Biochemist: The target is an Actinomycetes protein of the glyoxalase/bleomycin resistance/dioxygenase family, possibly just one domain of it, and the binder is a 70-residue minibinder.

Target sequence: MSTTFIGITYDARDAERVARFWGAVLGRRVADGASTEHATVLAADPDGGGPRISFHQVPESKTVKNRLHIDLMSTDPARELERILGLGATIVAEQSVGDLRWTTLADPEGNEFDLIAGLA

Starting binder: SDLYIMSRSFFYRLFRILLARVGDRASYTEEERGGDVYIYLFYIKNSGRETKLTILIDRNRDRDRDRDRQ

Structure prediction before any mutation:
């Protein structure tokens, strides 16, 4: 098989801003040469610990719910929520059913993602 | 022992999140009683303890919203 999954690309109004958000959230480097027009959050070296995430400038703002979103899990979700909000995320919803907890957030471009409370 | 009320679409999102957390240690069954649909959700925490949630499906909801919102 000659096809390889190498990453995901998002549309953005300001590619550099949202790439720096995700780089900080994931603890990954943003590639040199980031600009409003294009930016890439590099994959974790050297073991391929997850794909690169790229952003490409478009003139449109997001107006509807994303059909794809990132899921994050943390064993210290309260601390991580505080950190991620400080990086520029906003809360869309906080959910709890039984002992299951997760927060739906939006990144600086309005892309929804989940922070899921894991087990310690 | 709480009863949870939610749309079917919200239940599927919940179940996907549960599977991400506990993997194959989750399952559910459905039962229809008197025209209502009940889902019995079972999962095992990392501690080994079993948890059961009883869910009533609200057929009138067509969005992923909290069951208590008006």
């Amino acid at each position: 098989m000659s096809t390889t999954f190498i990453g995901i690309t998002y549309d953005a109004r300001d590619a550099e801003r949202v790439a720096r958000f995700w780089g900080a959230v994931l603890g990954r480097r943003v590639a040199d040469g980031a600009s409003t027009e294009h930016a890439t959050v590099l994959a974790a070296d050297p073991d391929g610990g997850g794909p690169r995430i790229s952003f490409h400038q478009v003139p449109e703002s997001k107006t509807v719910k994303n059909r794809l979103h990132i899921d994050l899990m943390s064993t210290d979700p309260a601390r991580e929520l505080e950190r991620i909000l400080g990086l520029g995320a906003t809360i869309v919803a906080e959910q709890s059913v039984g002992d299951l907890r997760w927060t739906t957030l939006a990144d600086p471009e309005g892309n929804e993602f989940d922070l899921i409370a894991g087990l310690a | 022992s709480d009863l949870y009320i939610m749309s079917r679409s919200f239940f599927y999102r919940l179940f996907r999140i549960l599977l991400a957390r506990v993997g194959d240690r989750a399952s559910y069954t459905e039962e229809e009683r008197g025209g209502d649909v009940y889902i019995y959700l079972f999962y095992i925490k990392n501690s080994g303890r079993e948890t059961k949630l009883t869910i009533l499906i609200d057929r009138n909801r067509d969005r992923d919203r909290d069951r208590d919102r008006q």

What is the site like?

Structural biologist: Target strands present Q95, V97, L100, W102, I116 and L119, a mostly hydrophobic surface, alongside M73 and the acidic D71, D99 and D114. The starting binder lays its first helix across this surface, with its strands near target V97 and D99. All structures here are computed, and every verdict on binding is a prediction from a modeled interface, not a measurement.

Biochemist: What does D2->A + F10->Q + Y43->F + K45->E do to the starting binder?

Structural biologist: Predicted binding is reduced, and the design has no reliable placement. Binder F10 originally rests on target Q95, V97 and W102, while Y43 hydrogen-bonds to target D99 and K45 forms a salt bridge with it. Losing a ring, losing a hydroxyl or reversing a charge could each matter. Binder D2 has no consistent contact to lose.

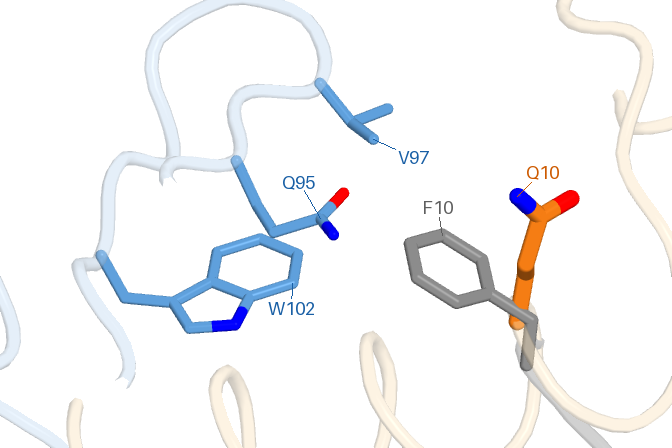
F10->Q near target Q95, V97 and W102, with the old side chain gray, the new one orange and target residues blue. The close-ups each come from a single predicted structure, whose polar contacts are dashed; some don't hold up in repeat predictions, and the text doesn't count them.

Biochemist: And Y4->F + F10->Y + L14->V + L53->V?

Structural biologist: This combination reduces predicted binding and leaves the pose uncertain. In the incumbent, the best design so far, all four residues lie on or near target V97, and binder L14 also reaches target L100 and W102. Reshaping them together may spoil the fit, but no single mutation can be blamed.

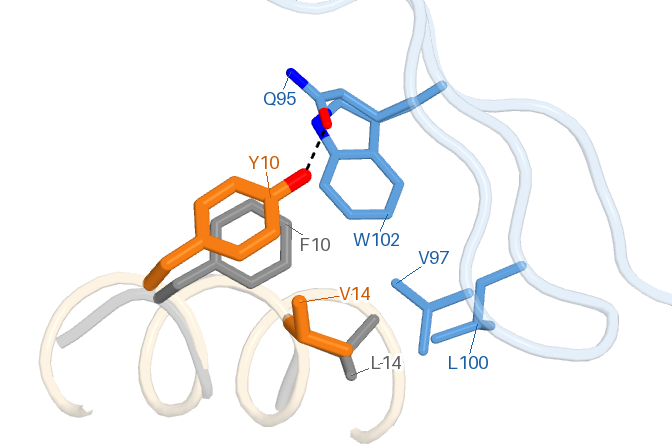
F10->Y + L14->V near target Q95, V97, L100 and W102.

Biochemist: What about F10->I alone, in the first helix?

Structural biologist: Predicted binding is reduced, with no dependable pose. Isoleucine is hydrophobic too, so that property seems insufficient. Its short, branched side chain may not reach across target Q95, V97 and W102 as phenylalanine does.

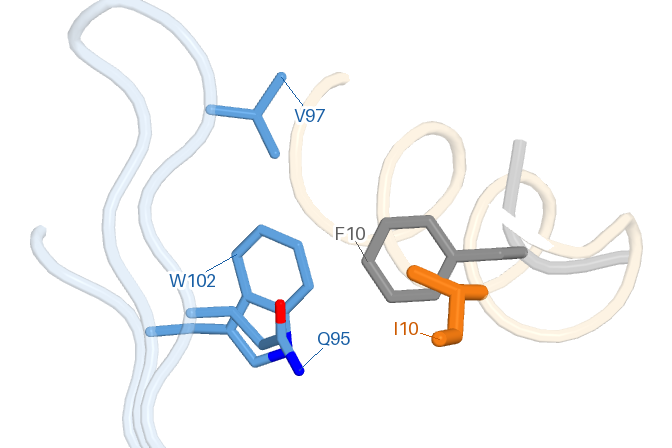
F10->I beside target Q95, V97 and W102.

Biochemist: How does K45->S, in the third strand, fare?

Structural biologist: It leaves predicted binding essentially unchanged. Serine cannot keep the salt bridge to target D99, which suggests that this pairing contributes little here, though the new pose is too uncertain to inspect.

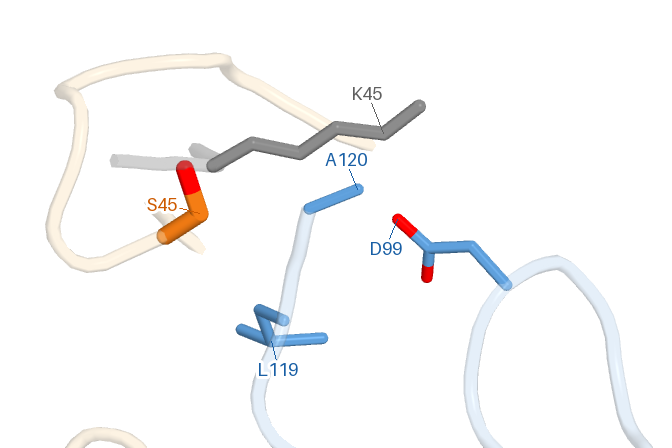
K45->S near target D99, L119 and A120.

Biochemist: What happens with Y4->A + L14->M?

Structural biologist: The pair reduces predicted binding, and the model cannot settle on a placement. Alanine removes the first-strand ring that lies on target V97, while methionine puts a longer chain where leucine meets target V97, L100 and W102. Either could be responsible.

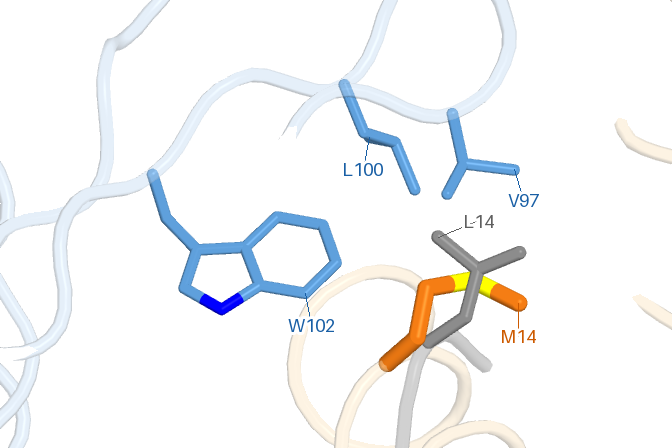
L14->M beside target V97, L100 and W102.

Biochemist: And N46->K, in the loop after the third strand?

Structural biologist: Predicted binding is about the same. The asparagine sits against target L119, which offers no partner for a positive charge. Where the lysine goes is unclear, since the pose is unreliable.

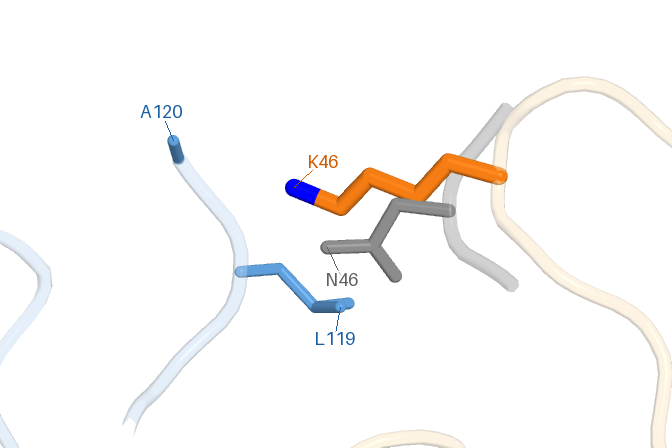
N46->K near target L119 and A120.

Biochemist: What about the opposite charge, N46->D?

Structural biologist: Predicted binding is again unchanged. The aspartate does not keep the contact with target L119, and a salt bridge between binder D64 and target K65 also disappears. Neither seems to carry much weight.

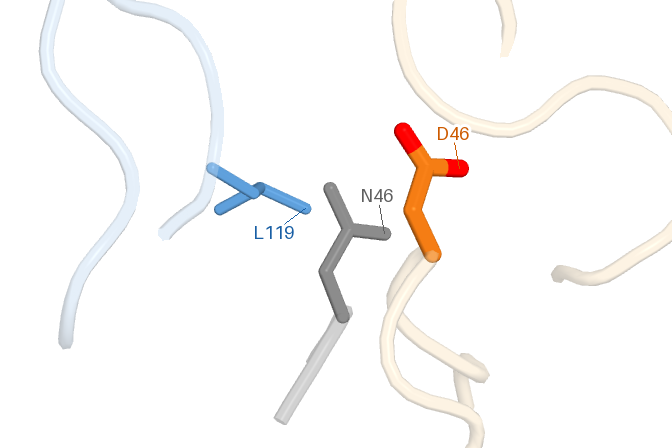
N46->D near target L119.

Biochemist: What does D66->S do in the second helix?

Structural biologist: It makes no real difference to predicted binding. Binder D66 has no lasting contact with the target, so there is probably little to lose, although the variant's placement is doubtful.

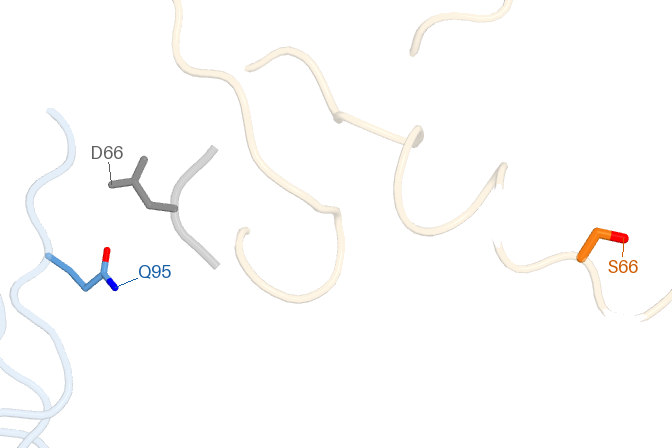
D66->S near target Q95, with the variant laid onto the earlier design's pose.

Biochemist: Back in the first helix, what about I17->D + A20->V?

Structural biologist: Predicted binding is reduced, and no trustworthy pose emerges. Binder I17 lies on target W102 and I116, so aspartate would bring a negative charge onto hydrophobic surface, close to target D71 and D114. That is a plausible cause, but valine also adds bulk where binder A20 grazes target M73. The incumbent is still the starting design.

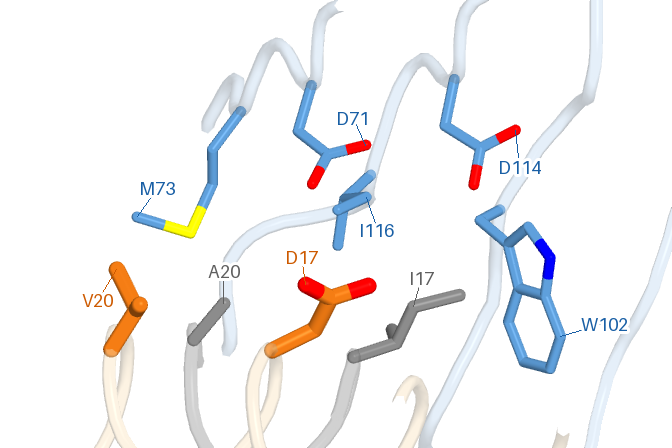
I17->D + A20->V near target D71, M73, W102, D114 and I116.

Biochemist: And I17->H + R21->L, in the same helix?

Structural biologist: Predicted binding is improved, making this the incumbent. Histidine keeps the contacts with target W102 and I116 and adds a hydrogen bond to target D114, so its polar ring seems suited to this border between hydrophobic and acidic surface. Leucine gives up arginine's contact with target L100 and its hydrogen bond to the D99 backbone, but keeps target M73 and L119 and adds I116 and G118. Binder R13 also gains a salt bridge to target D114. The two mutations cannot be credited separately.

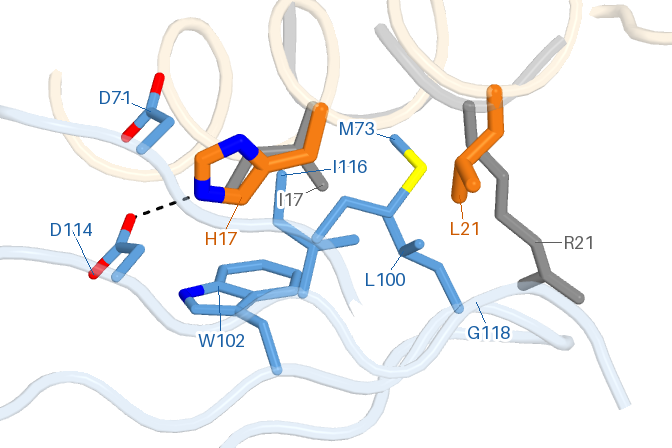
I17->H + R21->L among target D71, M73, L100, W102, D114, I116 and G118.

Biochemist: What does N46->P do in that background?

Structural biologist: It improves predicted binding and is carried forward. The incumbent's asparagine no longer touches the target consistently, whereas proline rests on target L119, though binder L21 loses target G118. A nonpolar ring that stiffens the loop may offer something lysine and aspartate do not.

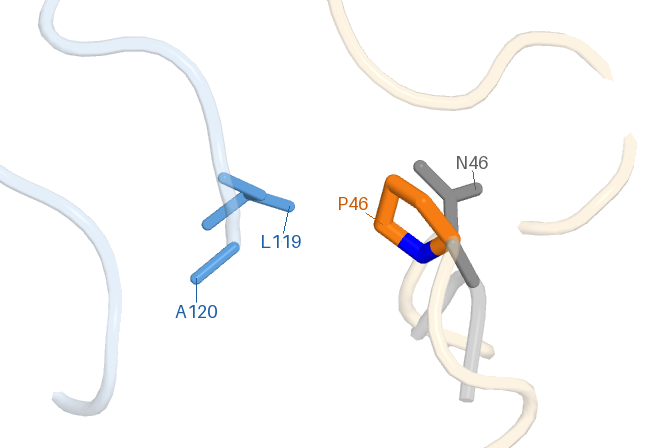
N46->P near target L119 and A120.

Biochemist: How about L14->A, in the first helix?

Structural biologist: Predicted binding is improved, so alanine stays. It still touches target V97 and W102 but no longer L100. Binder H17 now reaches target L100 and D71, and binder L18 meets target L119 as P46 loses it. A small side chain may let the helix settle better, which is compatible with the earlier designs carrying the bulkier valine or methionine, though those include other mutations.

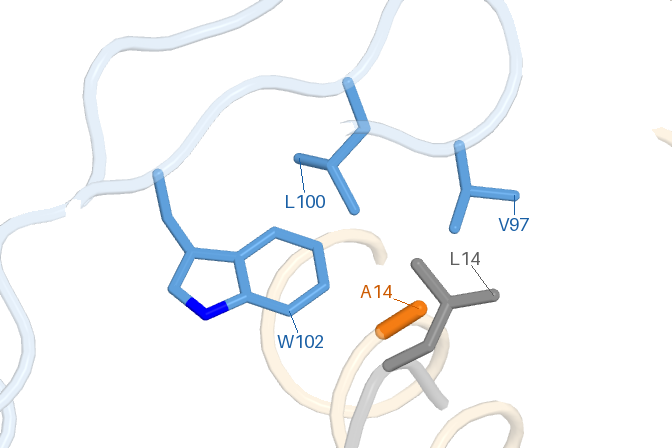
L14->A beside target V97, L100 and W102.

Biochemist: And R67->L, in the second helix?

Structural biologist: Predicted binding is unchanged. The arginine has no regular partner on the target, and leucine only brushes target K65, apparently too little to matter.

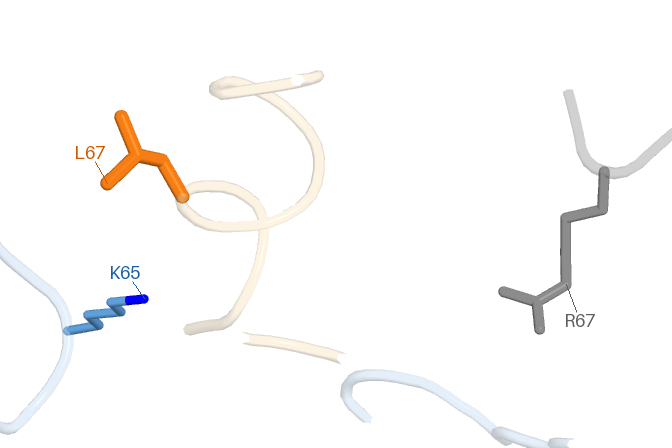
R67->L near target K65, with the old binder laid onto the new pose.

Biochemist: What about L53->I, in the fourth strand?

Structural biologist: The swap leaves predicted binding about where it is. Leucine lies against target V97 and G98, and isoleucine only skims them, so close packing here seems dispensable. The incumbent keeps leucine.

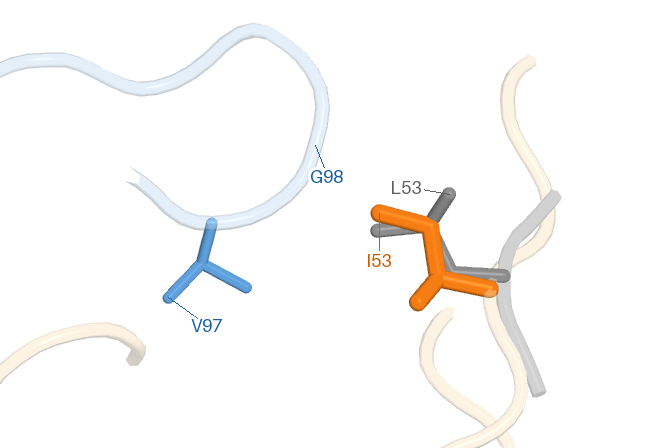
L53->I near target V97 and G98.

Biochemist: What comes of R16->Q, in the first helix?

Structural biologist: Predicted binding is improved, and this design becomes the incumbent. Neither side chain makes a stable contact with the target, so the contacts do not explain the gain.

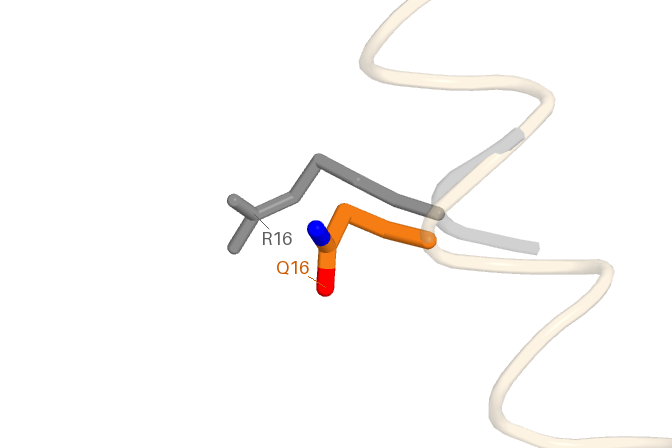
R16->Q, with no target residue close enough to be drawn.

Biochemist: And T51->R, in the fourth strand?

Structural biologist: Predicted binding stays level. Threonine already hydrogen-bonds to target D99, and arginine replaces that with packing and a salt bridge. This may be an even trade of polar interactions, and the mutation is not kept.

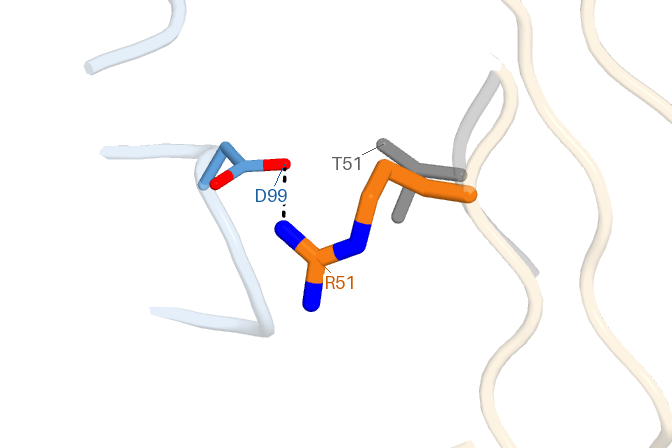
T51->R beside target D99.

Biochemist: What about L18->M + L19->R + F42->R + T51->R?

Structural biologist: Together they improve predicted binding, and all four enter the incumbent. Methionine lies on target L100 where leucine touches L119, and binder R51 pairs with target D99. Binder V22 and P46 now meet target L119, and binder K45 reaches target A120. Positions 19 and 42 make no steady contact before or after. Since T51->R alone is neutral, the gain probably involves the others, perhaps through repacking around the flexible methionine, but none is isolated.

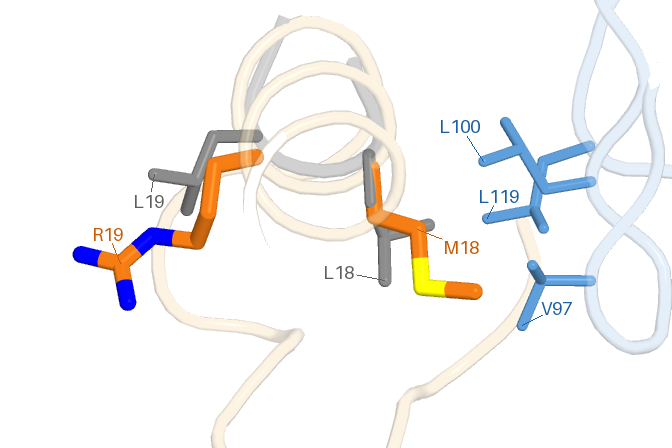
L18->M + L19->R near target V97, L100 and L119.

Biochemist: How does F10->M fare?

Structural biologist: Predicted binding is unchanged, so phenylalanine remains. Methionine keeps target Q95 and W102 but loses V97, while binder R13 gains contact with target W102. Its long, flexible chain may substitute for the ring better than isoleucine does, although the backgrounds differ.

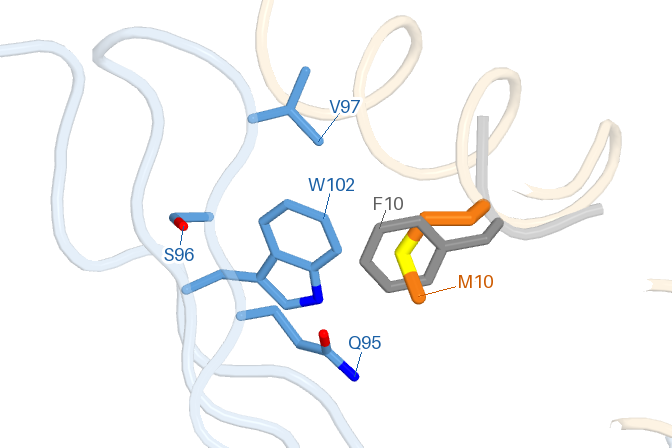
F10->M near target Q95, S96, V97 and W102.

Biochemist: Which design is best overall?

Structural biologist: The one carrying L14->A + R16->Q + I17->H + L18->M + L19->R + R21->L + F42->R + N46->P + T51->R. Its predicted binding is greatly improved over the start, and its interface is modeled with confidence.

Final binder: SDLYIMSRSFFYRAFQHMRALVGDRASYTEEERGGDVYIYLRYIKPSGRERKLTILIDRNRDRDRDRDRQ

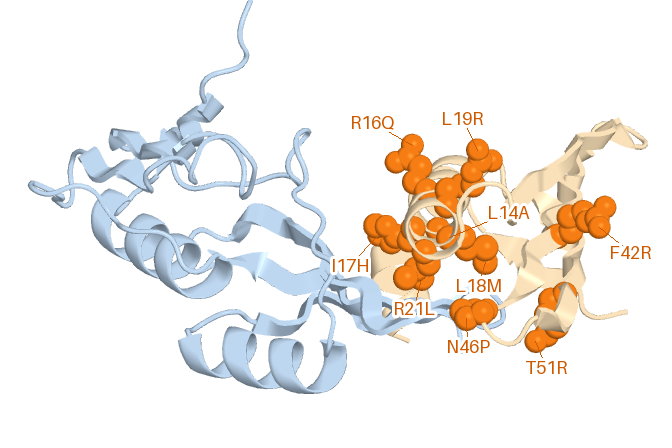
The whole final complex, with the target pale blue, the binder pale orange and side chains that differ from the start as orange spheres.

Biochemist: So what does this target want from a binder?

Structural biologist: The predictions favor a first helix that matches both the hydrophobic surface and its acidic edge. Binder position 10 suits phenylalanine or methionine over target Q95 and W102, and position 14 suits a small alanine against target V97 and W102. Binder H17 spans target W102, I116 and D114, while binder R13 pairs with target D71 and D114. Nonpolar binder M18, L21 and V22 cover target L100, M73 and L119 between them. The support for positions 17, 18 and 21 comes from combined mutations, and positions 13 and 22 are never varied.

Beyond the helix, the predictions favor proline at binder position 46, beside target L119. Binder Y43, K45 and R51 offer hydrogen bonds and positive charge to target D99, though neither salt bridge shows a clear benefit alone. Glutamine is preferred to arginine at binder position 16, for no evident reason.

The predictions argue against isoleucine at binder position 10 and leucine's bulk at 14. More tentatively, they discourage glutamine or tyrosine at 10, removing the ring at 4, and acidic side chains at 17 or 45, where they would face the target's own aspartates.